Stepwise mutation of a nanobody directed at profilin-1

The target is profilin-1 from Caenorhabditis elegans.

Target sequence: MSGWNAYIDTMTAAAPSIKRCAIVGAADGSVWARTEADNVFKASEEELKTFVALFNDVTQVPAKGADIEGVHYVVPRTEESLIFGKKENTGFFAVKTKSAVLIAVYEGPNEVAAQVRKAVESMQTYLNNAGY

Starting nanobody, numbered sequentially along the chain: EVQLVESGGGVVQPGGSLRLSCAASGFIFSKFSMYWYRQAAGIERELIASIKRDGSTKYVDSVKGRFTISRDNSENTMYLQMNSLRAEDTGLYYCAKKLLDFEDIPDTVENMDYWGQGTLVTVSS

Co-folded model of the target and the binder:
């Protein structure tokens, strides 16, 4: 298994409300690492390719929403390198680095979302500083 | 939702002992290195002890042999046993953690993302 699994483990330990997460290539959505076993991140290659392409113009995403793991999310806001999606008591944060997109799917209320965002943005900074 | 709560500070005579606790919540405690810092009046916070996930420890020279850091992962609690206390040990004692526990991130104040409120230790005759 690649060293990328350590990043998955660290994020889920930092924010236990993260139920599934992945690191995928920003160009093509190829999976570098994901949660496995009981909490498999179940997005298809076609879905991930479509998802990472949203970062080419994040301003269009709120009108369309976003799909991950076959689930459609409302996207109330985006930033140049961040997409936040919501559905009921679940949501996701996705951030782009130089080479990758980090996706974290969580459950819980707004307080949980803030914790998830902090973890994902901290990893974004770490990977960017490491050249990825 | 991350909380770090220190306790156990107080007033003690030179040569005395105190045991500090840091109760942690909001993250998987066993997966993180944990840190004790102290701050004397007019001085920046200084790292005094650390304990890694595997239980390995480090200490600043001024406390080696006198202080012992430990952890109880089943209670989500880190401890600092302070023996042979000296006047220069007076200060606020903080527990801290990084948001993400990577070994190549230095153990500096700037890299600690969560802090407790501190517990005051006063060593006076």
């Amino acid at each position: 298994m690649s060293g990328w699994n350590a990043y998955i483990d660290t994020m889920t330990a930092a924010a236990p409300s993260i139920k599934r997460c992945a690191i995928v290539g920003a160009a093509d959505g190829s999976v570098w690492a994901r949660t496995e076993a009981d909490n498999v991140f179940k997005a298809s290659e076609e879905e991930l390719k479509t998802f990472v392409a949203l970062f080419n113009d994040v301003t269009q995403v709120p009108a369309k929403g976003a799909d991950i793991e076959g689930v459609h999310y409302v996207v109330p806001r985006t930033e140049e390198s961040l997409i936040f999606g919501k559905k009921e008591n679940t949501g996701f944060f996705a951030v782009k680095t130089k080479s990758a997109v980090l996706i974290a799917v969580y459950e819980g209320p707004n307080e949980v979302a803030a914790q998830v965002r902090k973890a994902v943005e901290s990893m974004q900074t770490y990977l960017n500083n490491a050249g990825y | 939702e991350v909380q770090l709560v220190e306790s156990g500070g107080g007033v003690v005579q030179p040569g005395g002992s105190l045991r500090l606790s840091c109760a942690a919540s909001g993250f998987i405690f066993s997966k993180f290195s944990m840190y004790w810092y102290r701050q004397a009046a007019g001085i920046e916070r200084e790292l005094i002890a650390s304990i890694k996930r595997d239980g390995s420890t480090k200490y600043v020279d001024s406390v080696k042999g006198r202080f012992t850091i430990s952890r109880d992962n089943s209670e989500n609690t880190m401890y600092l046993q302070m023996n042979s206390l000296r006047a220069e040990d007076t200060g606020l004692y903080y527990c801290a953690k990084k948001l993400l526990d990577f070994e190549d991130i230095p153990d500096t104040v700037e890299n600690m993302d969560y802090w407790g409120q501190g517990t005051l230790v006063t060593v006076s005759s």

All structures are computed, and the effect of each mutation is inferred from the predicted interface rather than measured.

Step 1. Carrying Phe32Ile + Lys52Arg + Phe102Leu, the binder is predicted to attach about as firmly as the starting design, which remains the template (the best design so far). In CDR1, Ile32 keeps the contact with target Ala13 but gives up Ala14. In CDR3, Leu102 meets the same target residues as the phenylalanine: Tyr7, Thr10, Met123 and Tyr126. CDR2 position 52 makes no stable contact in either form.

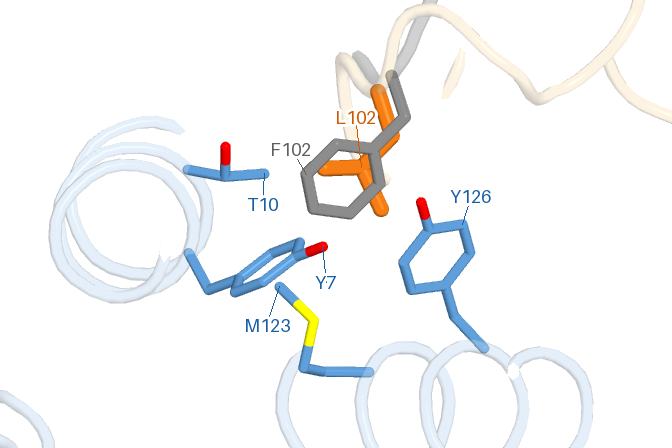
Phe102Leu beside target Tyr7, Thr10, Met123 and Tyr126, with the old side chain gray, the new one orange and target residues blue. Each close-up shows one of several predicted models, with close polar atoms joined by dashes; the text goes by what most predictions agree on, which may be fewer bonds.

Step 2. For the Ile28Thr + Gly55Arg + Asp104Pro variant, the result is a large loss in predicted binding. In the template, Ile28 of CDR1 rests on target Ala13 and shares a backbone hydrogen bond with it, Asp104 of CDR3 hydrogen-bonds to target Tyr126, and Gly55 of CDR2 has no lasting contact. The variant cannot be placed reliably on the target. Proline lacks the hydrogen-bonding side chain of aspartate, a possible cause that this combination does not isolate.

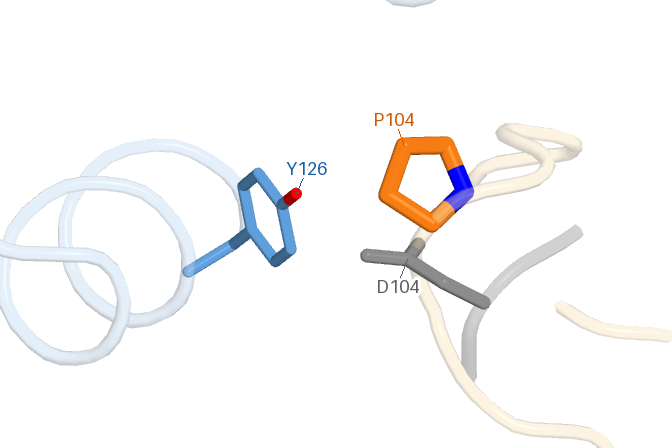
Asp104Pro on the binder, with target Tyr126.

Step 3. The computed effect of Lys31Tyr + Phe32Met + Leu99Tyr on binding is strongly unfavorable. The template's Lys31 touches target Ala13, its Phe32 covers Ala13 and Ala14, and its Leu99 lies against the target helix bearing Lys118, Ala119 and Ser122. The tyrosines may be too bulky for these sites, but no dependable bound arrangement emerges to show this.

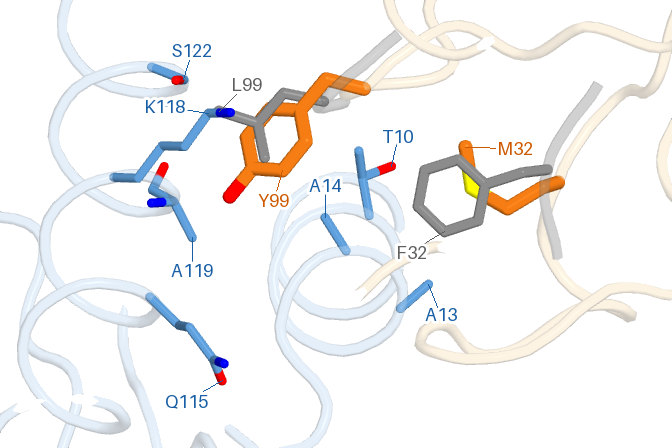
Leu99Tyr and Phe32Met, with target residues including Ala13, Ala14, Lys118, Ala119 and Ser122.

Step 4. Lys58Glu on the binder leaves predicted binding about level with the template, which is retained. Neither residue at this CDR2 position engages the target consistently, which probably explains why reversing the charge matters so little.

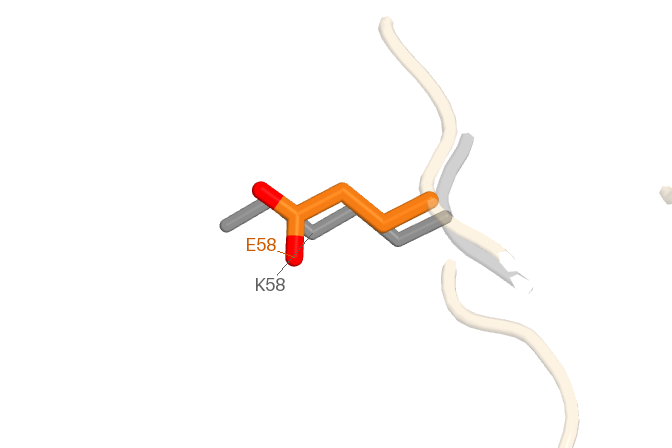
Lys58Glu, with no target residue near enough to be drawn.

Step 5. Carrying Asp104Gly, the binder is expected to attach much less firmly. Glycine removes the side chain that lies against target Tyr126, where Asp104 also forms a hydrogen bond, and the binder's placement becomes uncertain. This single mutation shows that the aspartate matters, presumably through that interaction, although the flexibility of glycine may also unsettle CDR3.

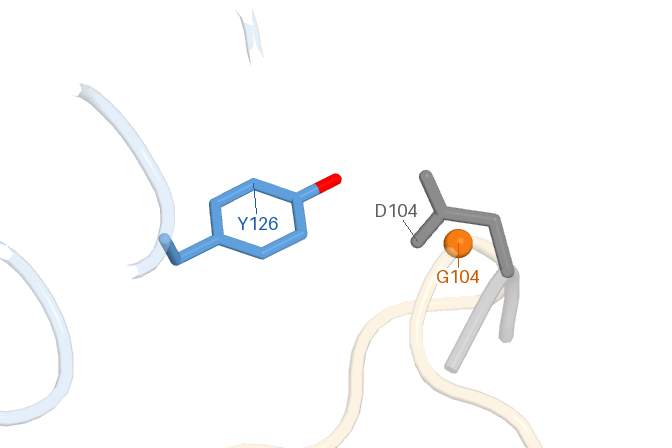
Asp104Gly on the binder, with target Tyr126.

Step 6. For Ile28Tyr + Leu100Phe + Glu103Pro, the result is a gain in predicted binding, and this variant becomes the template. In CDR3, Phe100 retains the leucine's contacts with target Thr10, Met11, Ser122 and Met123 and adds Ala14 and Ala119, suggesting that the ring better fills the space between the target's helices. Tyr28 keeps the backbone bond to target Ala13 and also reaches Pro16, while position 103 has no stable contact before or after. The individual contributions are not separated here.

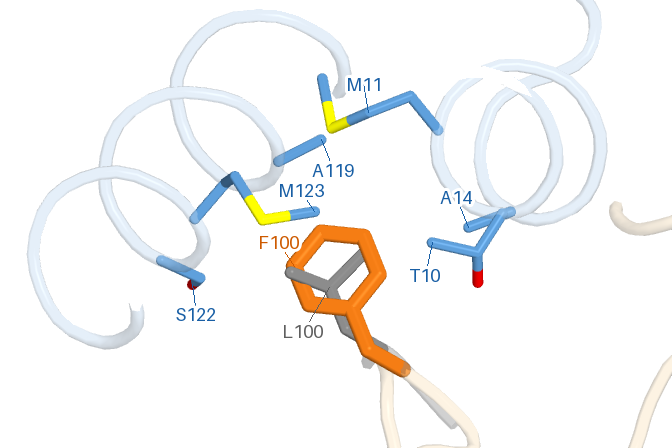
Leu100Phe among target Thr10, Met11, Ala14, Ala119, Ser122 and Met123.

Step 7. The modelled effect of Gly26Tyr on binding is essentially null, and the template stands. Gly26 in CDR1 only grazes target Ala14 and Pro16, and tyrosine merely brushes these and Gln115. The position appears too peripheral for a ring to bury useful surface.

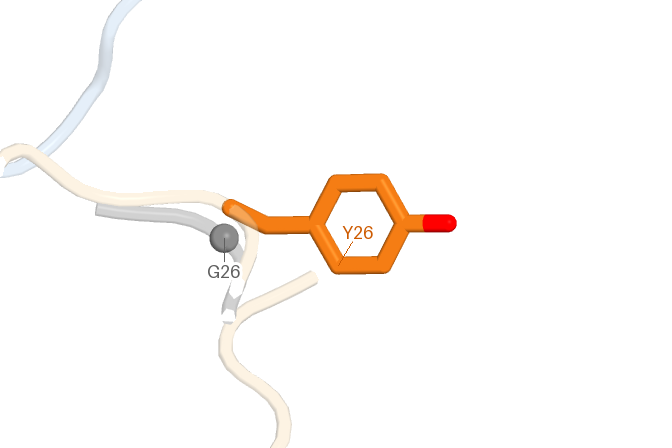
Gly26Tyr, with no target residue near enough to be drawn.

Step 8. Thr57Gly + Lys98Arg + Asp107Glu on the binder raises predicted binding, and all three mutations enter the template. Position 57 in CDR2 and positions 98 and 107 in CDR3 make no persistent target contact before or after. The only change at the interface is that binder Phe102 leaves target Thr10, so the contacts do not explain the gain.

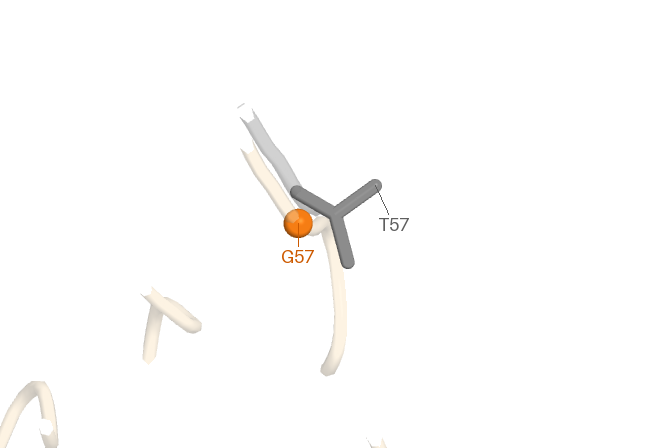
Thr57Gly, with no target residue within drawing range.

Step 9. Carrying Tyr28Thr + Lys52Arg + Phe102Leu, the binder is predicted to attach less firmly. Thr28 keeps the backbone bond to target Ala13 but loses Pro16, Leu102 exchanges target Met123 for Ala6 and Thr10, and Arg52 stays out of contact. Binder Phe27 and Leu99 part from target Ala14 and Lys118, respectively. New salt bridges from binder Lys31 and Arg53 to target Asp9, and a backbone hydrogen bond between binder Asp101 and target Thr10, apparently fail to offset the lost packing.

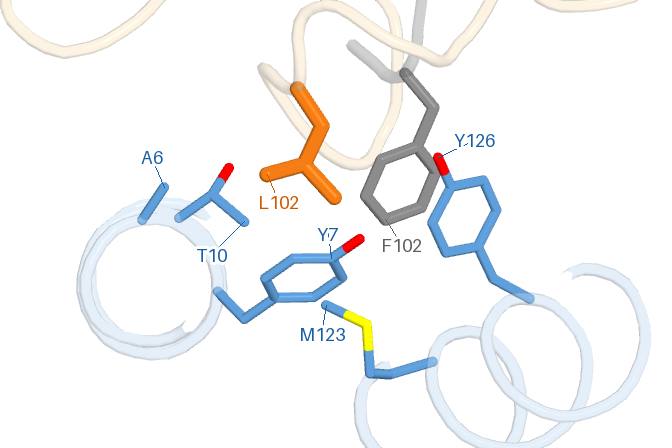
Phe102Leu with target Ala6, Tyr7, Thr10, Met123 and Tyr126.

Step 10. For Phe100Tyr + Phe102Val + Asp104Tyr, the result is a large loss in computed binding. The mutations add a hydroxyl to the ring lying against target Met11 and Met123, shorten the residue spanning target Tyr7, Met123 and Tyr126, and replace the aspartate bonded to Tyr126. Each could be costly, but without a trustworthy model of the complex they cannot be told apart.

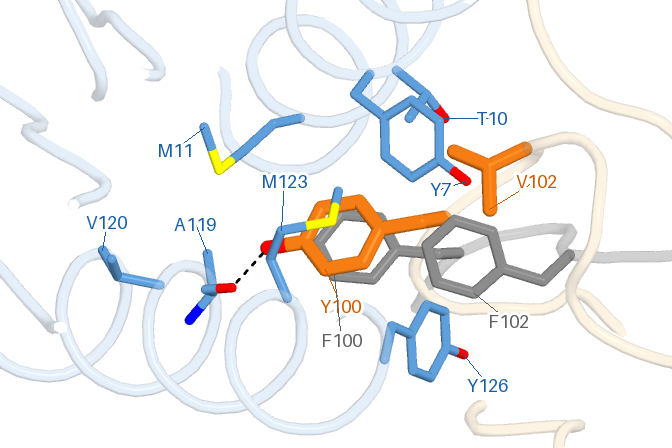
Phe100Tyr and Phe102Val, with target residues including Tyr7, Met11, Ala119, Met123 and Tyr126.

Step 11. The predicted effect of Tyr28Ile + Leu99Phe + Phe102Leu on binding is unfavorable. Ile28 preserves the tyrosine's contacts, and Phe99 extends beyond target Lys118 to Ala14, Ala119 and Ser122. Leu102 again trades target Met123 for Ala6 and Thr10, accompanied by the polar contacts seen in step 9. Binder Phe27, Phe100 and Asp104 lose their packing against target Ala14, Ala119 and Tyr126, respectively. The recurring rearrangement suggests a role for the shared Phe102Leu.

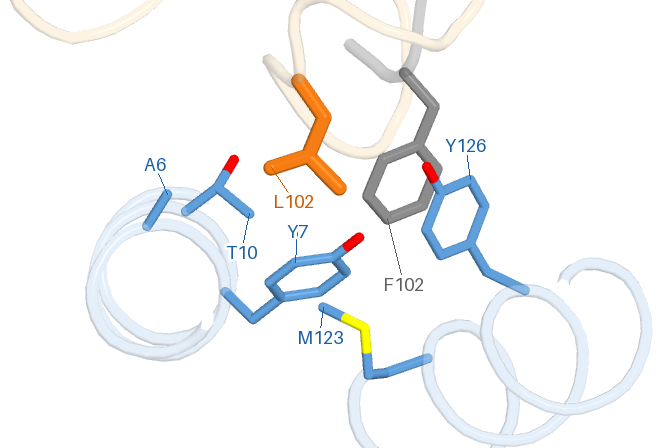
Phe102Leu alongside target Ala6, Tyr7, Thr10, Met123 and Tyr126.

Step 12. Tyr28Thr + Arg98Asn + Ile105Val on the binder sends predicted binding sharply down. Thr28 again loses target Pro16, Val105 in CDR3 still meets target Tyr126, and position 98 remains without a stable partner. Binder Leu99 picks up target Ala119. These modest differences do not account for so large a fall.

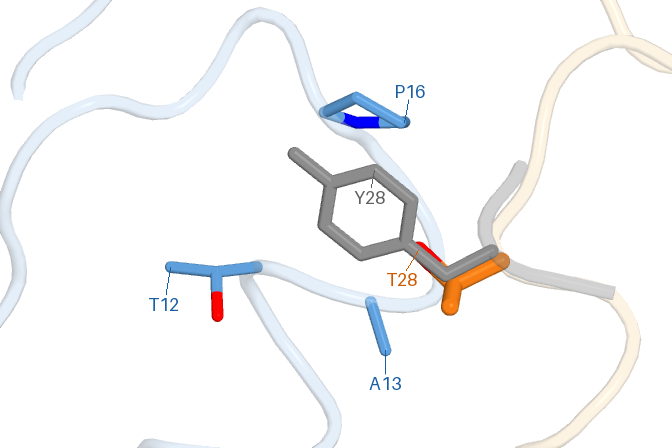
Tyr28Thr with target Thr12, Ala13 and Pro16.

Step 13. Carrying Tyr28Ile alone, the binder is expected to attach more firmly, and this reversion becomes the template. Both residues lie against target Ala13 and Pro16 and form the backbone bond to Ala13, so the contacts leave the preference unexplained. The result suggests that the tyrosine is not the source of the gain in step 6, nor the isoleucine the source of the loss in step 11.

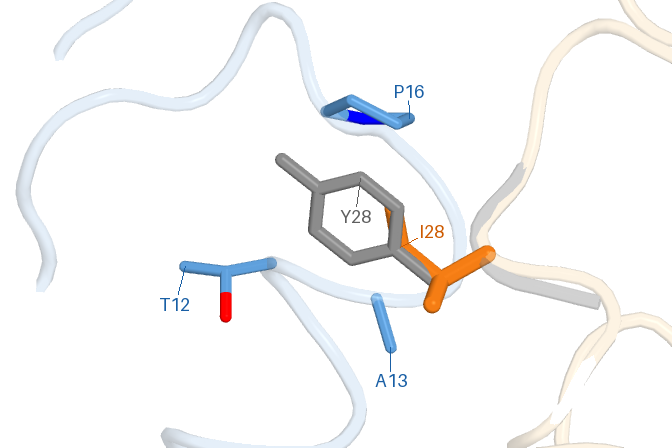
Tyr28Ile with target Thr12, Ala13 and Pro16.

Step 14. For Pro103Asp + Asp104Phe + Ile105Val, the result is a large loss in modelled binding. Phe104 loses the aspartate's hydrogen bond and packing with target Tyr126 and only skims Tyr7, Val105 scarcely reaches Tyr126, and position 103 stays out of contact. Binder Phe27, Ile28 and Leu99 also lose contacts. Binder Glu1, Phe100 and Phe102 gain target Gln115, Tyr126 and Thr10, respectively, without rescuing the design. In line with step 5, disruption around target Tyr126 is a likely contributor.

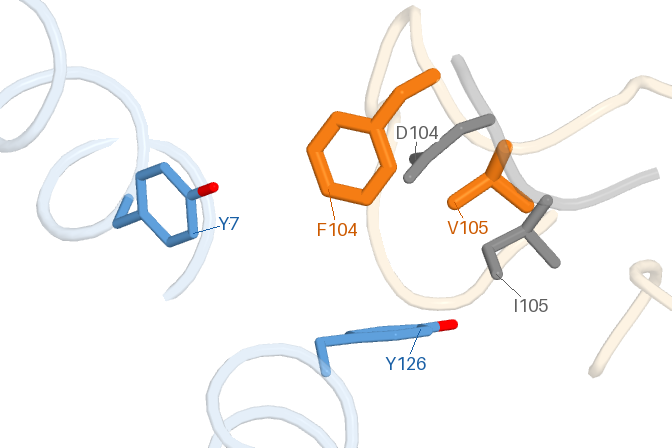
Asp104Phe and Ile105Val, with target Tyr7 and Tyr126.

Step 15. The computed effect of Phe102Leu alone on binding is unfavorable. Leucine keeps target Tyr7 but shifts from Met123 and Tyr126 to Ala6 and Thr10. Binder Leu99 and Asp104 lose packing against target Lys118 and Tyr126, while binder Asp101, Asp104 and Tyr114 gain hydrogen bonds to target Thr10, Tyr7 and Lys118, respectively. The ring seems to bridge the two helices better in this template. Context appears to matter, since in step 1 leucine retains Met123 and Tyr126 and that variant shows no predicted loss.

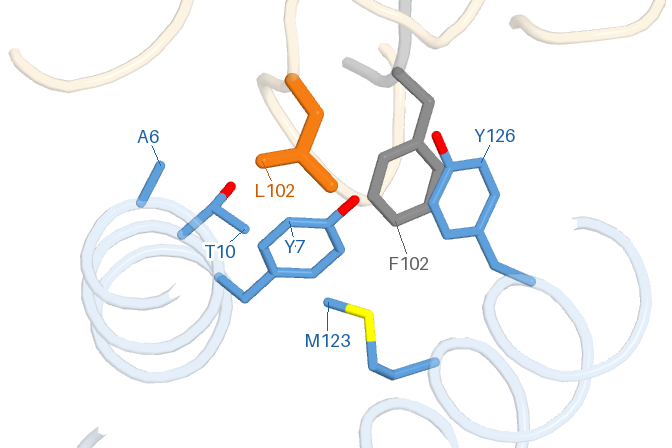
Phe102Leu near target Ala6, Tyr7, Thr10, Met123 and Tyr126.

Step 16. Gly26Phe + Phe32Tyr + Phe102Ala on the binder greatly lowers predicted binding. No reliable complex is obtained. Alanine is probably too short to span target Tyr7, Met123 and Tyr126 as Phe102 does, and Tyr32 adds a hydroxyl to the ring covering target Ala13 and Ala14. Step 7 makes an aromatic residue at binder position 26 a less likely cause.

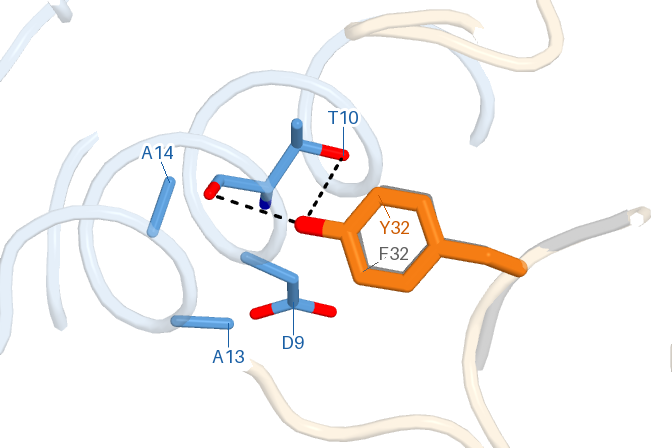
Phe32Tyr with target Asp9, Thr10, Ala13 and Ala14, the old binder superposed on the new pose.

Step 17. Carrying Phe100Leu, the binder is predicted to attach far less firmly. Leucine retains target Thr10, Met11, Ser122 and Met123 but no longer reaches Ala14 or Ala119. Although binder Leu99 gains target Ala119 and Ser122, binder Phe27, Ile28 and Asp104 lose packing against target Ala14, Pro16 and Tyr126, respectively. This reversion isolates the value of Phe100, whose ring plausibly fills the room left by the two small alanines and helps seat both CDR1 and CDR3.

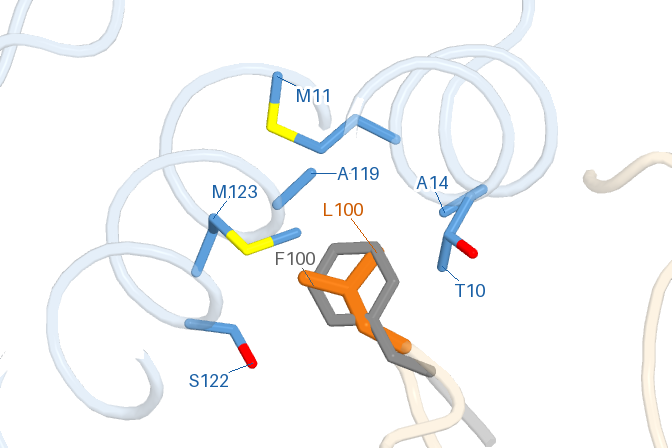
Phe100Leu among target Thr10, Met11, Ala14, Ala119, Ser122 and Met123.

Step 18. For Gly26Trp + Phe32Ile + Phe102Val, the result is a large loss in predicted binding. The variant adds bulk at the edge of the site, removes the rings facing target Ala13 and Ala14 and target Tyr7, Met123 and Tyr126, and finds no well-defined position on the target. As in steps 10 and 16, a small residue at binder position 102 accompanies the loss, but its effect is not isolated.

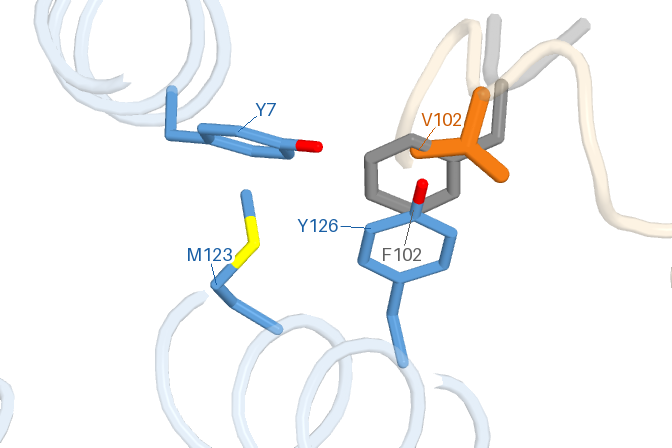
Phe102Val with target Tyr7, Met123 and Tyr126.

Step 19. The modelled effect of Ile28Met on binding is about null, so the template keeps isoleucine. Methionine loses target Pro16 but preserves the packing and backbone bond with Ala13. The Pro16 contact alone therefore seems not to be decisive.

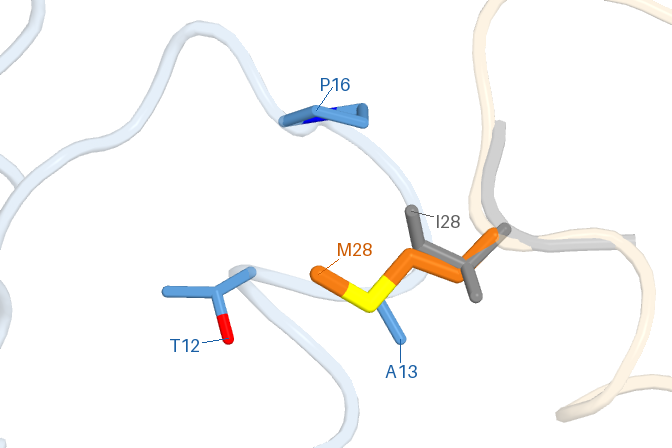
Ile28Met with target Thr12, Ala13 and Pro16.

The best design is the template from step 13. It differs from the start by Thr57Gly + Lys98Arg + Leu100Phe + Glu103Pro + Asp107Glu, is predicted to bind far better, and has a confidently modelled interface.

Final sequence: EVQLVESGGGVVQPGGSLRLSCAASGFIFSKFSMYWYRQAAGIERELIASIKRDGSGKYVDSVKGRFTISRDNSENTMYLQMNSLRAEDTGLYYCAKRLFDFPDIPETVENMDYWGQGTLVTVSS

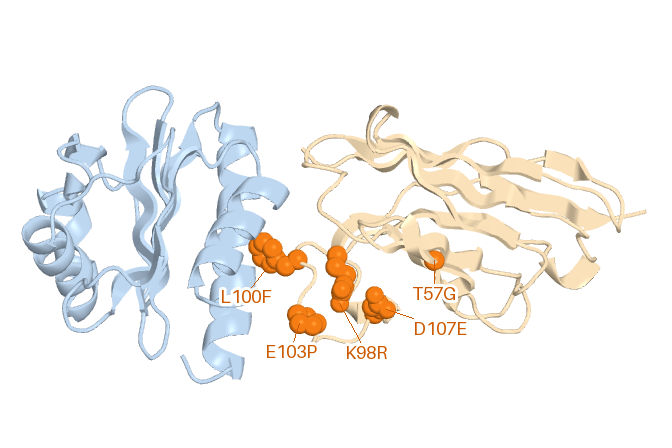
The final complex, with the target pale blue, the binder pale orange and side chains that differ from the start as orange spheres.

The predictions favor a binder that lays hydrophobic CDR3 side chains across the helices near the target's two termini. Binder position 100 does best with phenylalanine, which reaches from target Thr10, Met11 and Ala14 to Ala119, Ser122 and Met123. A second phenylalanine at 102 links target Tyr7 with Met123 and Tyr126. Aspartate is favored at 104, where it hydrogen-bonds to target Tyr126 with binder Ile105 alongside, while binder Leu99 and Tyr114 rest against target Lys118.

In CDR1, Phe27, Ile28, Lys31 and Phe32 together cover target Ala13 and Ala14. Position 28 supplies a backbone hydrogen bond and favors isoleucine or methionine over tyrosine. The combination Gly57, Arg98 and Glu107 is also favored, for reasons the contacts do not reveal, whereas tyrosine at 26 and glutamate at 58 bring no evident benefit. The predictions argue against shrinking Phe100 or Phe102, replacing Asp104, or accepting new salt bridges and hydrogen bonds at the expense of packing across the two helices.